Scientist: The target is a helix-turn-helix protein, possibly just one domain: MTSKELIKTLMTEHDITNAEMAKTLGITQAALWDRLNPKKSDNTTVAKLGDMLSVMGYKIMVVPDETPIPEGGYEVGQTDMVG

The starting antibody Fv is: VH: EVQLVESGGGLVQPGGSLRLSCAASGFTFFGADMNWVRQAPGKGLEWVGEIFKKKDSYTTHYAESVKGRFTISRDDSKNSLYLQMNSLKTEDTAVYYCARLSPGDDDDDDYDENLSPWGQGTTVTVSS VL: DIVMTQTPLSLSVTPGQPASISCKSSQSVEFALGFAYLNWVLQKPGQSPQRLIYEYSKRDSGVPDRFSGSGSGTDFTLKISRVEAEDVGVYYCMQEYSLDTFGQGTKLEIK

Predicted complex (target, then binder):
Amino acid sequence: MTSKELIKTLMTEHDITNAEMAKTLGITQAALWDRLNPKKSDNTTVAKLGDMLSVMGYKIMVVPDETPIPEGGYEVGQTDMVG
Amino acid sequence: EVQLVESGGGLVQPGGSLRLSCAASGFTFFGADMNWVRQAPGKGLEWVGEIFKKKDSYTTHYAESVKGRFTISRDDSKNSLYLQMNSLKTEDTAVYYCARLSPGDDDDDDYDENLSPWGQGTTVTVSS
Amino acid sequence: DIVMTQTPLSLSVTPGQPASISCKSSQSVEFALGFAYLNWVLQKPGQSPQRLIYEYSKRDSGVPDRFSGSGSGTDFTLKISRVEAEDVGVYYCMQEYSLDTFGQGTKLEIK
């Protein structure tokens, strides 16, 4: 799951609008529109991702790889390993 | 005054090439993603392609109908957008518009311009 | 490519009456609630296109408040509460979620 896919999922689940997210982050709606543009590379910094997640009550955790995903948690990464 | 002005249209034979230019003024060109849109005679609007701003590595995308034949480029120092058209076909006959279609804002810069200018268009006729 | 389907393709309206144009996308163009990459563009006779509505519901500067956009997911609507003679032209919906595509256009005429 990419960072943009996670933000899309959480905004949908929490009924958070573009206007609400942008206002809480202190940026314009146009800036958020551009940041989340699906046509652009998912190169969001950890800081920007953390800020958007905190609007919805989430935080980023770094855990050993064998750690199970907690209930209500998400895994953010590149692509699934094959084989 | 916000303005886009296309030029370089004309009559060309099938298989020929043509280069369109678009001069921008009155807005922050380097902060905008830019587009070419065309309209065949008596038809609707058709998106041709886009080029993202420098922050987004000038990435280009093209409609399937022109992919491999058309190339979009830009020169931010001249506030100019270009469309190189090769291997032209009769179905490429249209009025070509340059346009800014989407809001372009960098959350690290204060050039938030929610403008959507379109040029007046330049006509390309591909006919034998 | 995301296919944008407009209905109706032609509309004749008596001045002062409402008009409604539907735009359906083959896939969702919505990032989140209130966050759709969907625009409405008007081309008046003999003129270049101009954007009326961005982010599915936000009017561009100078667009009268009789124009309103609404919708979600794959279903979007442009409404004109009272059509005026200056509203004649061809209305297009256009998505920017994935490789931009336009609807077929809806020609608005005065009856």

What does the site look like?

Colleague: Binder residues carry H: or L:, numbered sequentially along each chain; unprefixed residues are the target's. CDR-L1 lies against Lys8, Met11 and Leu36, and both chains surround Trp33. Binder carboxylates pair with Lys39 and Lys40 in a target loop. All structures and binding effects here are computed rather than measured.

Scientist: How would binding shift with H:p.Asp107Glu + L:p.Leu33Pro?

Colleague: It would probably strengthen, making this mutant the incumbent, the design that further edits build on. The longer H:Glu107 keeps the salt bridges to Arg35 and Lys48 and adds packing against Lys48. L:Pro33 touches Thr12 where leucine touched Asp15, and may stiffen CDR-L1. Either edit could be responsible.

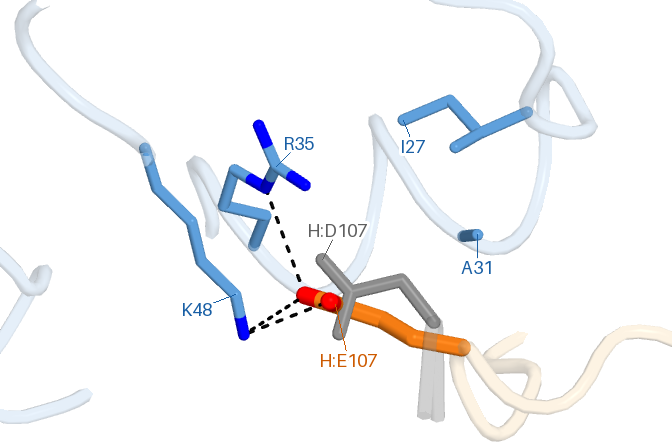
H:p.Asp107Glu, old side chain gray and new orange, with target residues including Arg35 and Lys48 in blue. Here and below, any dashes link polar atoms that lie close in one sampled model; some don't hold up in repeat predictions, and the text doesn't count them.

Scientist: Is H:p.Gly104Ala + L:p.Phe31Ile enhancing, neutral or detrimental for affinity?

Colleague: Detrimental, by prediction. L:Phe31 contacts Ile7, Lys8, Met11 and Leu36, while isoleucine reaches only Lys8 and Leu36, suggesting that this patch suits a broad ring. H:Ala104 makes no lasting contact, and glycine made hardly any.

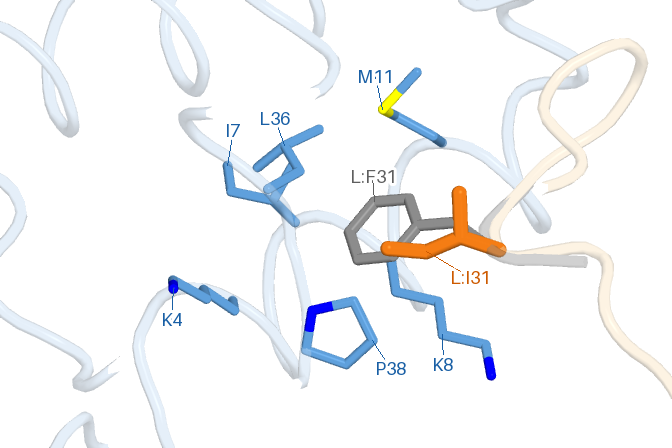
L:p.Phe31Ile beside Ile7, Lys8, Met11 and Leu36.

Scientist: Does L:p.Pro33Met + L:p.Phe35Leu reduce affinity?

Colleague: No, predicted affinity stays about level, so the incumbent remains. L:Met33 trades Thr12 for Thr17 and a backbone hydrogen bond with Asn18. The smaller L:Leu35 keeps Asn18, Trp33 and Leu36 but loses Met11 and Leu32. Gains and losses may cancel.

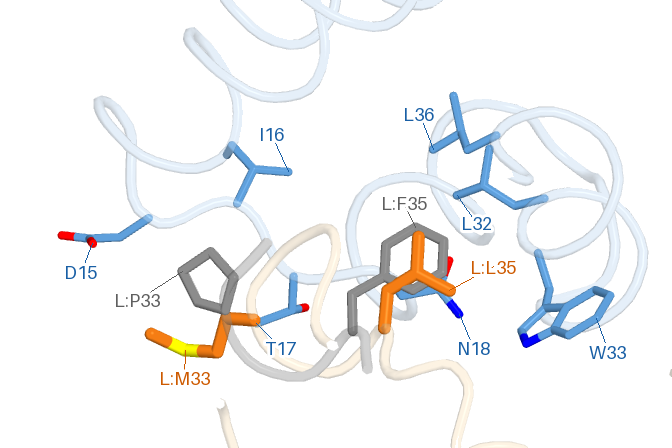
L:p.Pro33Met + L:p.Phe35Leu near Thr17, Asn18, Trp33 and Leu36.

Scientist: What would H:p.Pro103Leu + L:p.Phe31Tyr do to binding?

Colleague: It would likely weaken. H:Leu103 adds Ala30 to proline's Trp33 contact, but nearby H:Asp105 lets go of Thr28 and Ala30. L:Tyr31 hydrogen-bonds to the Lys4 and Lys8 backbone while losing Ile7 and Met11, perhaps a poor exchange for nonpolar packing.

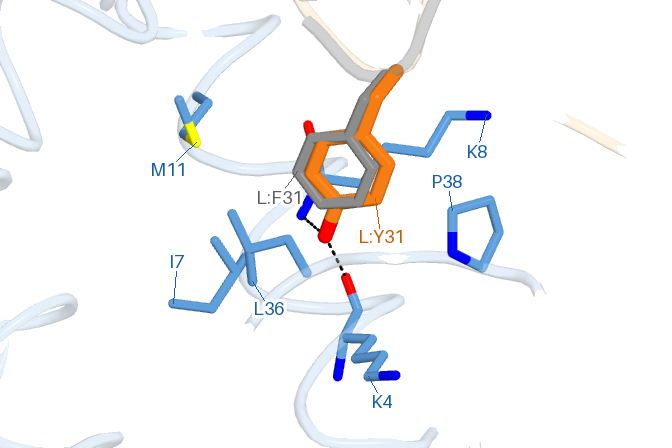
L:p.Phe31Tyr with Lys4, Ile7, Lys8 and Met11.

Scientist: How would you classify L:p.Phe35Arg + L:p.Tyr37Arg?

Colleague: Strongly detrimental to predicted affinity, with no reliable bound arrangement. Both original rings lie against Trp33. Flexible, charged arginines plausibly suit that surface badly, though there are no new contacts to inspect.

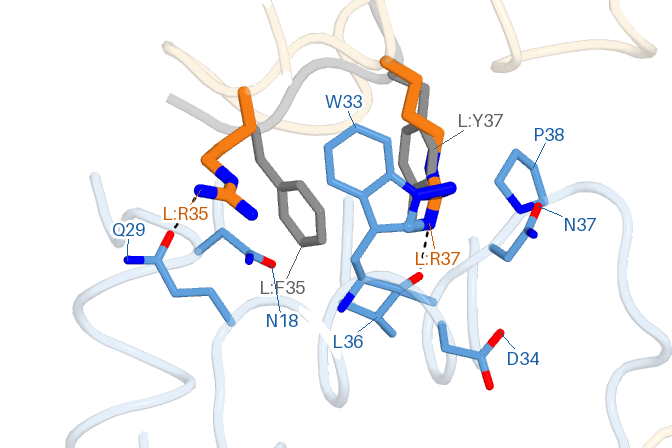
L:p.Phe35Arg + L:p.Tyr37Arg around Trp33, Leu36 and Pro38.

Scientist: Does L:p.Tyr37Met + L:p.Asp100Trp lower affinity?

Colleague: Yes, it is predicted to. L:Tyr37 hydrogen-bonds to the backbone of Trp33, Leu36 and Asn37 and rests against Pro38; methionine merely touches Trp33. L:Trp100 only grazes Lys39, where aspartate formed a salt bridge. Both losses could matter.

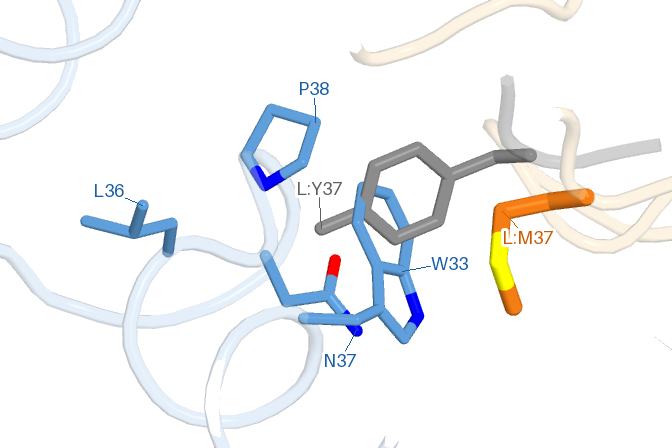
L:p.Tyr37Met beside Trp33, Leu36, Asn37 and Pro38.

Scientist: How would binding respond to H:p.Pro103Ser + L:p.Phe31Ser?

Colleague: It would likely weaken sharply, and the mutant cannot be placed with confidence. Small polar serines presumably replace neither proline's packing against Trp33 nor phenylalanine's coverage of the Leu36 patch.

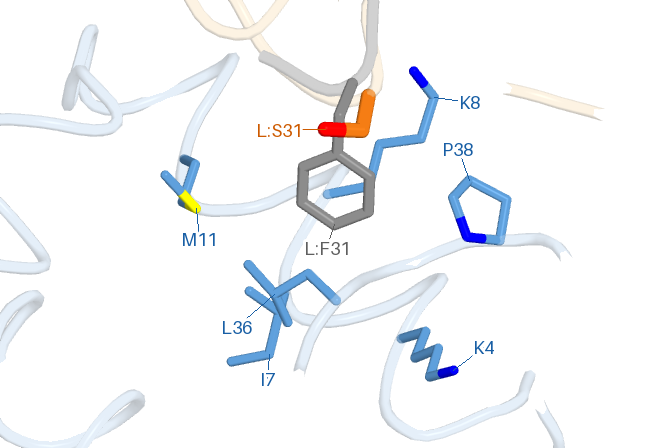
L:p.Phe31Ser laid onto the earlier design's pose, near Lys8, Met11 and Leu36.

Scientist: Enhancing, neutral or detrimental: L:p.Phe31Glu + L:p.Lys58Leu?

Colleague: Detrimental, as modelled. L:Glu31 gains a salt bridge with Lys8, but sits near the like-charged Glu5 and gives up Ile7, Met11 and Leu36. L:Leu58 cannot make lysine's hydrogen bond to Gln29. The new charge pair apparently fails to compensate.

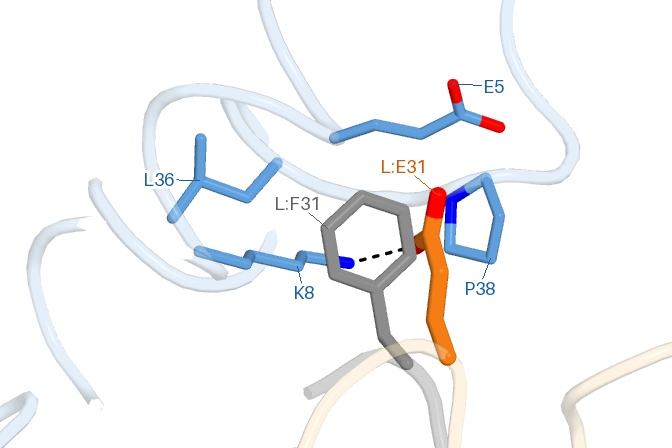
L:p.Phe31Glu near Glu5, Lys8 and Pro38, with the old binder laid onto the new pose.

Scientist: Does H:p.Ser102Asp + L:p.Tyr37Phe reduce affinity?

Colleague: Yes, computed affinity falls. L:Phe37 keeps the ring contacts with Trp33, Asn37 and Pro38, but without the hydroxyl its hydrogen bonds to the target backbone vanish. H:Asp102 touches Trp33 as serine did, now placing a charge beside the indole, which may also cost something.

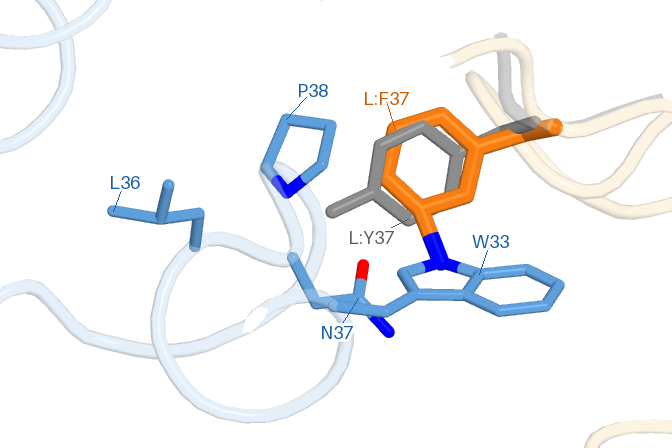
L:p.Tyr37Phe against Trp33, Asn37 and Pro38.

Scientist: How would binding shift with H:p.Asn114Tyr + L:p.Phe35Leu?

Colleague: It would probably strengthen, and both edits join the incumbent. H:Tyr114 reaches Ala30, whereas asparagine had no stable partner, and neighbouring H:Glu113 picks up Thr28 and Ala30. L:Leu35 again keeps Asn18, Trp33 and Leu36. Its earlier appearance in a neutral mutant points toward CDR-H3 as the source of the gain, without isolating it.

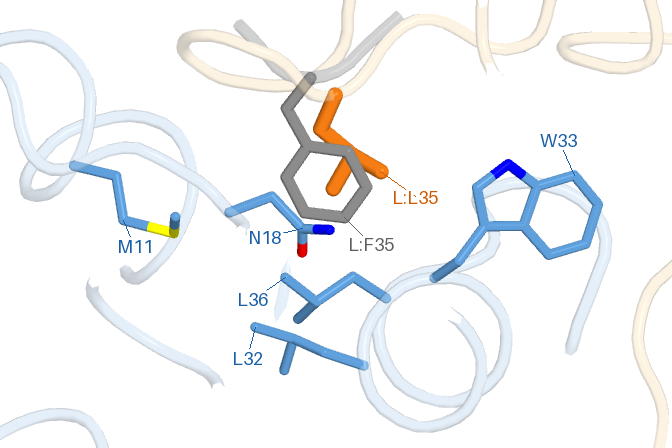
L:p.Phe35Leu among Met11, Asn18, Trp33 and Leu36.

Scientist: How would you classify H:p.Asp33Asn + H:p.Asp56Glu?

Colleague: Detrimental, by prediction. H:Glu56 preserves its predecessor's salt bridge to Lys40, but neutral H:Asn33 loses its own. That loss may outweigh the relief of removing a negative charge near Asp34.

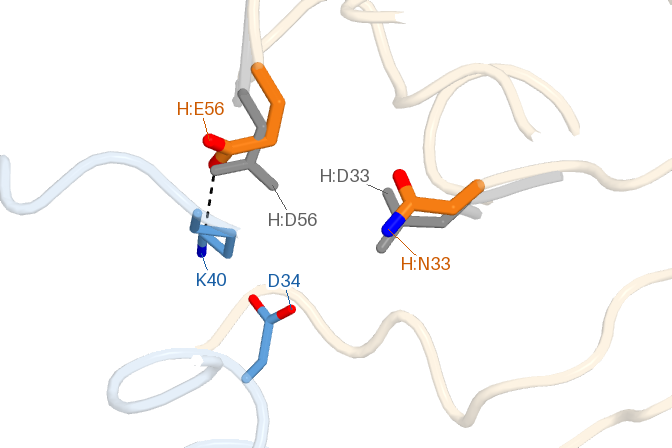
H:p.Asp33Asn + H:p.Asp56Glu with Asp34 and Lys40.

Scientist: Does H:p.Ser102Gly + H:p.Gly104Ala reduce affinity?

Colleague: No, it is expected to raise it, and this mutant becomes the incumbent. Neither new residue holds a target contact, and serine's touch on Trp33 disappears. Instead, H:Tyr111 settles against Ala30, Ala31 and Asp34. Moving the flexible glycine may let CDR-H3 adopt a better-fitting shape.

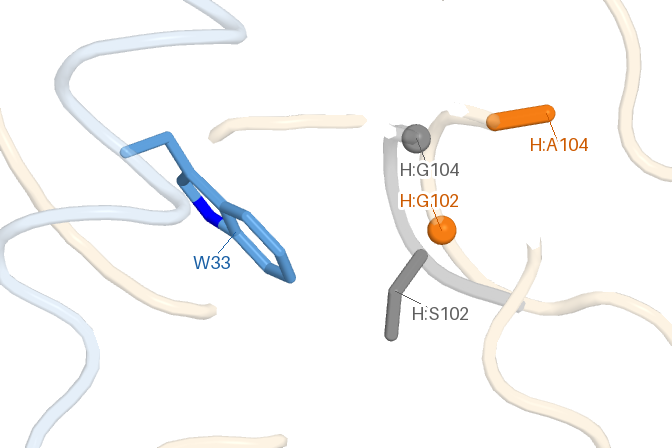
H:p.Ser102Gly + H:p.Gly104Ala near Trp33.

Scientist: What would L:p.Phe31Glu + L:p.Leu99Gly do to binding?

Colleague: It would likely weaken greatly. L:Glu31 again pairs with Lys8, abandoning the ring's current contacts with Lys4 and Leu36. L:Gly99 only brushes Lys39, as leucine did, so contacts do not explain any part it plays.

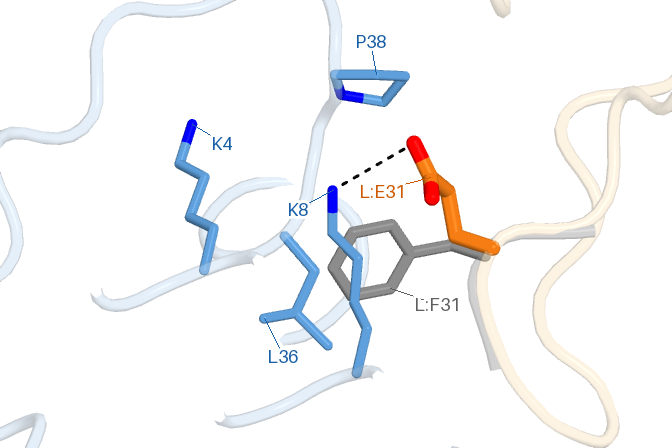
L:p.Phe31Glu beside Lys4, Lys8, Leu36 and Pro38.

Scientist: Is H:p.Tyr111Phe + L:p.Pro33Glu enhancing, neutral or detrimental?

Colleague: Strongly detrimental, as modelled. H:Phe111 keeps Ala30 and Ala31 but loses Asp34, including tyrosine's hydrogen bond. In the incumbent, L:Pro33 now nestles against Met11, Thr12, Ile16 and Thr17. Glutamate retains only Thr17 and the backbone bond with Asn18, perhaps because its charge suits this partly nonpolar surface poorly.

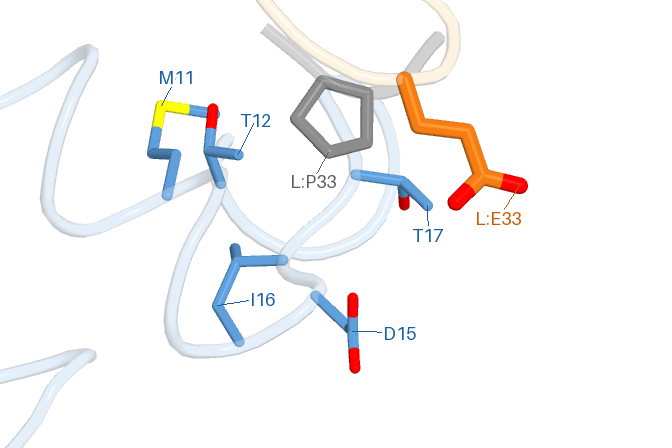
L:p.Pro33Glu with Met11, Thr12, Ile16 and Thr17.

Scientist: Does H:p.Asp56Arg + L:p.Ser98Gln lower affinity?

Colleague: Yes, the predicted drop is large, and no dependable pose emerges. H:Asp56 pairs with Lys40, so arginine plausibly turns attraction into repulsion. L:Ser98 scarcely meets Lys39, but the bulkier glutamine could contribute too.

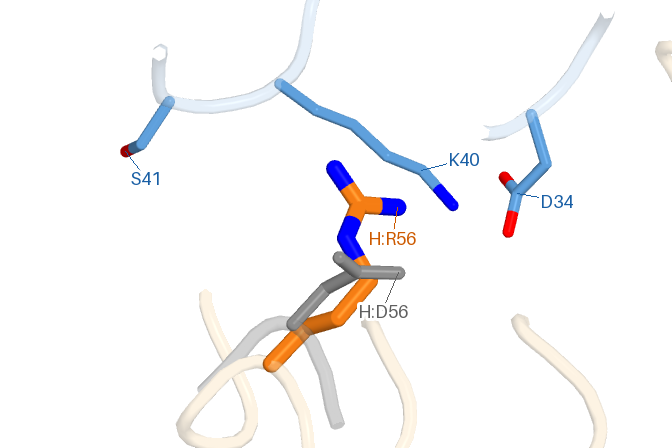
H:p.Asp56Arg laid onto the earlier design's pose, near Asp34, Lys40 and Ser41.

Scientist: How would binding shift with H:p.Pro103Leu + L:p.Pro33Leu?

Colleague: It would likely weaken markedly. H:Leu103 keeps Ala30 and Trp33, yet H:Tyr111 loses its packing against Ala30, Ala31 and Asp34. L:Leu33 gains Asp15 but gives up Met11, Thr12 and Ile16. The prolines may matter for loop shape as well as contact.

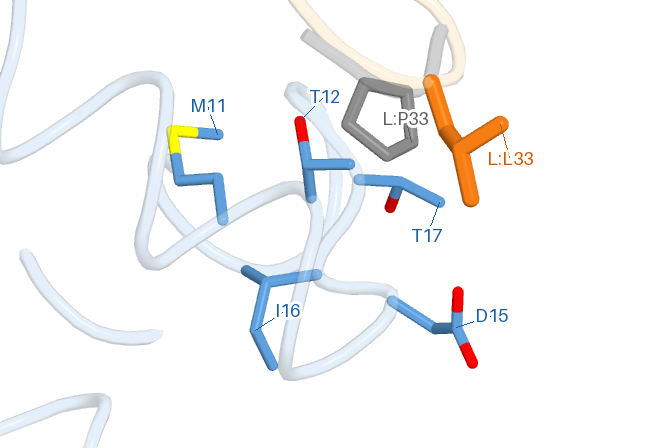
L:p.Pro33Leu beside Met11, Thr12, Asp15 and Ile16.

Scientist: Which design comes out best overall?

Colleague: The incumbent carrying H:p.Ser102Gly + H:p.Gly104Ala + H:p.Asp107Glu + H:p.Asn114Tyr + L:p.Leu33Pro + L:p.Phe35Leu. It is predicted to bind far better than the starting Fv, with moderate confidence in the interface.

Its sequence is: VH: EVQLVESGGGLVQPGGSLRLSCAASGFTFFGADMNWVRQAPGKGLEWVGEIFKKKDSYTTHYAESVKGRFTISRDDSKNSLYLQMNSLKTEDTAVYYCARLGPADDEDDDYDEYLSPWGQGTTVTVSS VL: DIVMTQTPLSLSVTPGQPASISCKSSQSVEFAPGLAYLNWVLQKPGQSPQRLIYEYSKRDSGVPDRFSGSGSGTDFTLKISRVEAEDVGVYYCMQEYSLDTFGQGTKLEIK

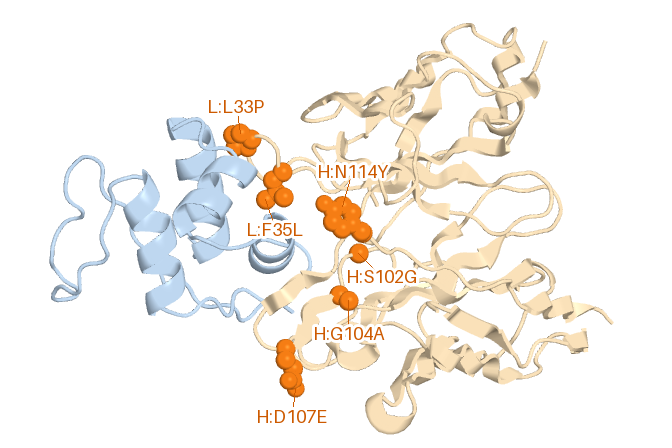
The whole final complex, target pale blue and binder pale orange, with side chains that differ from the start as orange spheres.

Scientist: What does this target want from a binder?

Colleague: The edits come in pairs, so preferences at single positions are inferences. In CDR-L1, the predictions favor the nonpolar ring of L:Phe31 against Lys8 and Leu36, compact L:Pro33 by Met11, and L:Tyr37 offering both a ring to Trp33 and a hydroxyl to the target backbone. Between them, a hydrophobic side chain such as L:Leu35 appears sufficient.

In CDR-H3, they favor H:Pro103 against Trp33 and a loop shape that brings H:Tyr111 onto Ala30, Ala31 and Asp34. H:Gly102 with H:Ala104 seems to help indirectly, while H:Glu107 and H:Tyr114 are not among the final contacts. Around the target's lysine-bearing loop, they favor acids: H:Asp33 and H:Asp56 for Lys40, H:Glu50 and L:Asp100 for Lys39.

They disfavor neutralizing or reversing those aspartates, putting charges at the packing positions of CDR-L1, stripping the hydroxyl from L:Tyr37 or H:Tyr111, and replacing L:Phe31 or H:Pro103, even when the substitute gains a contact.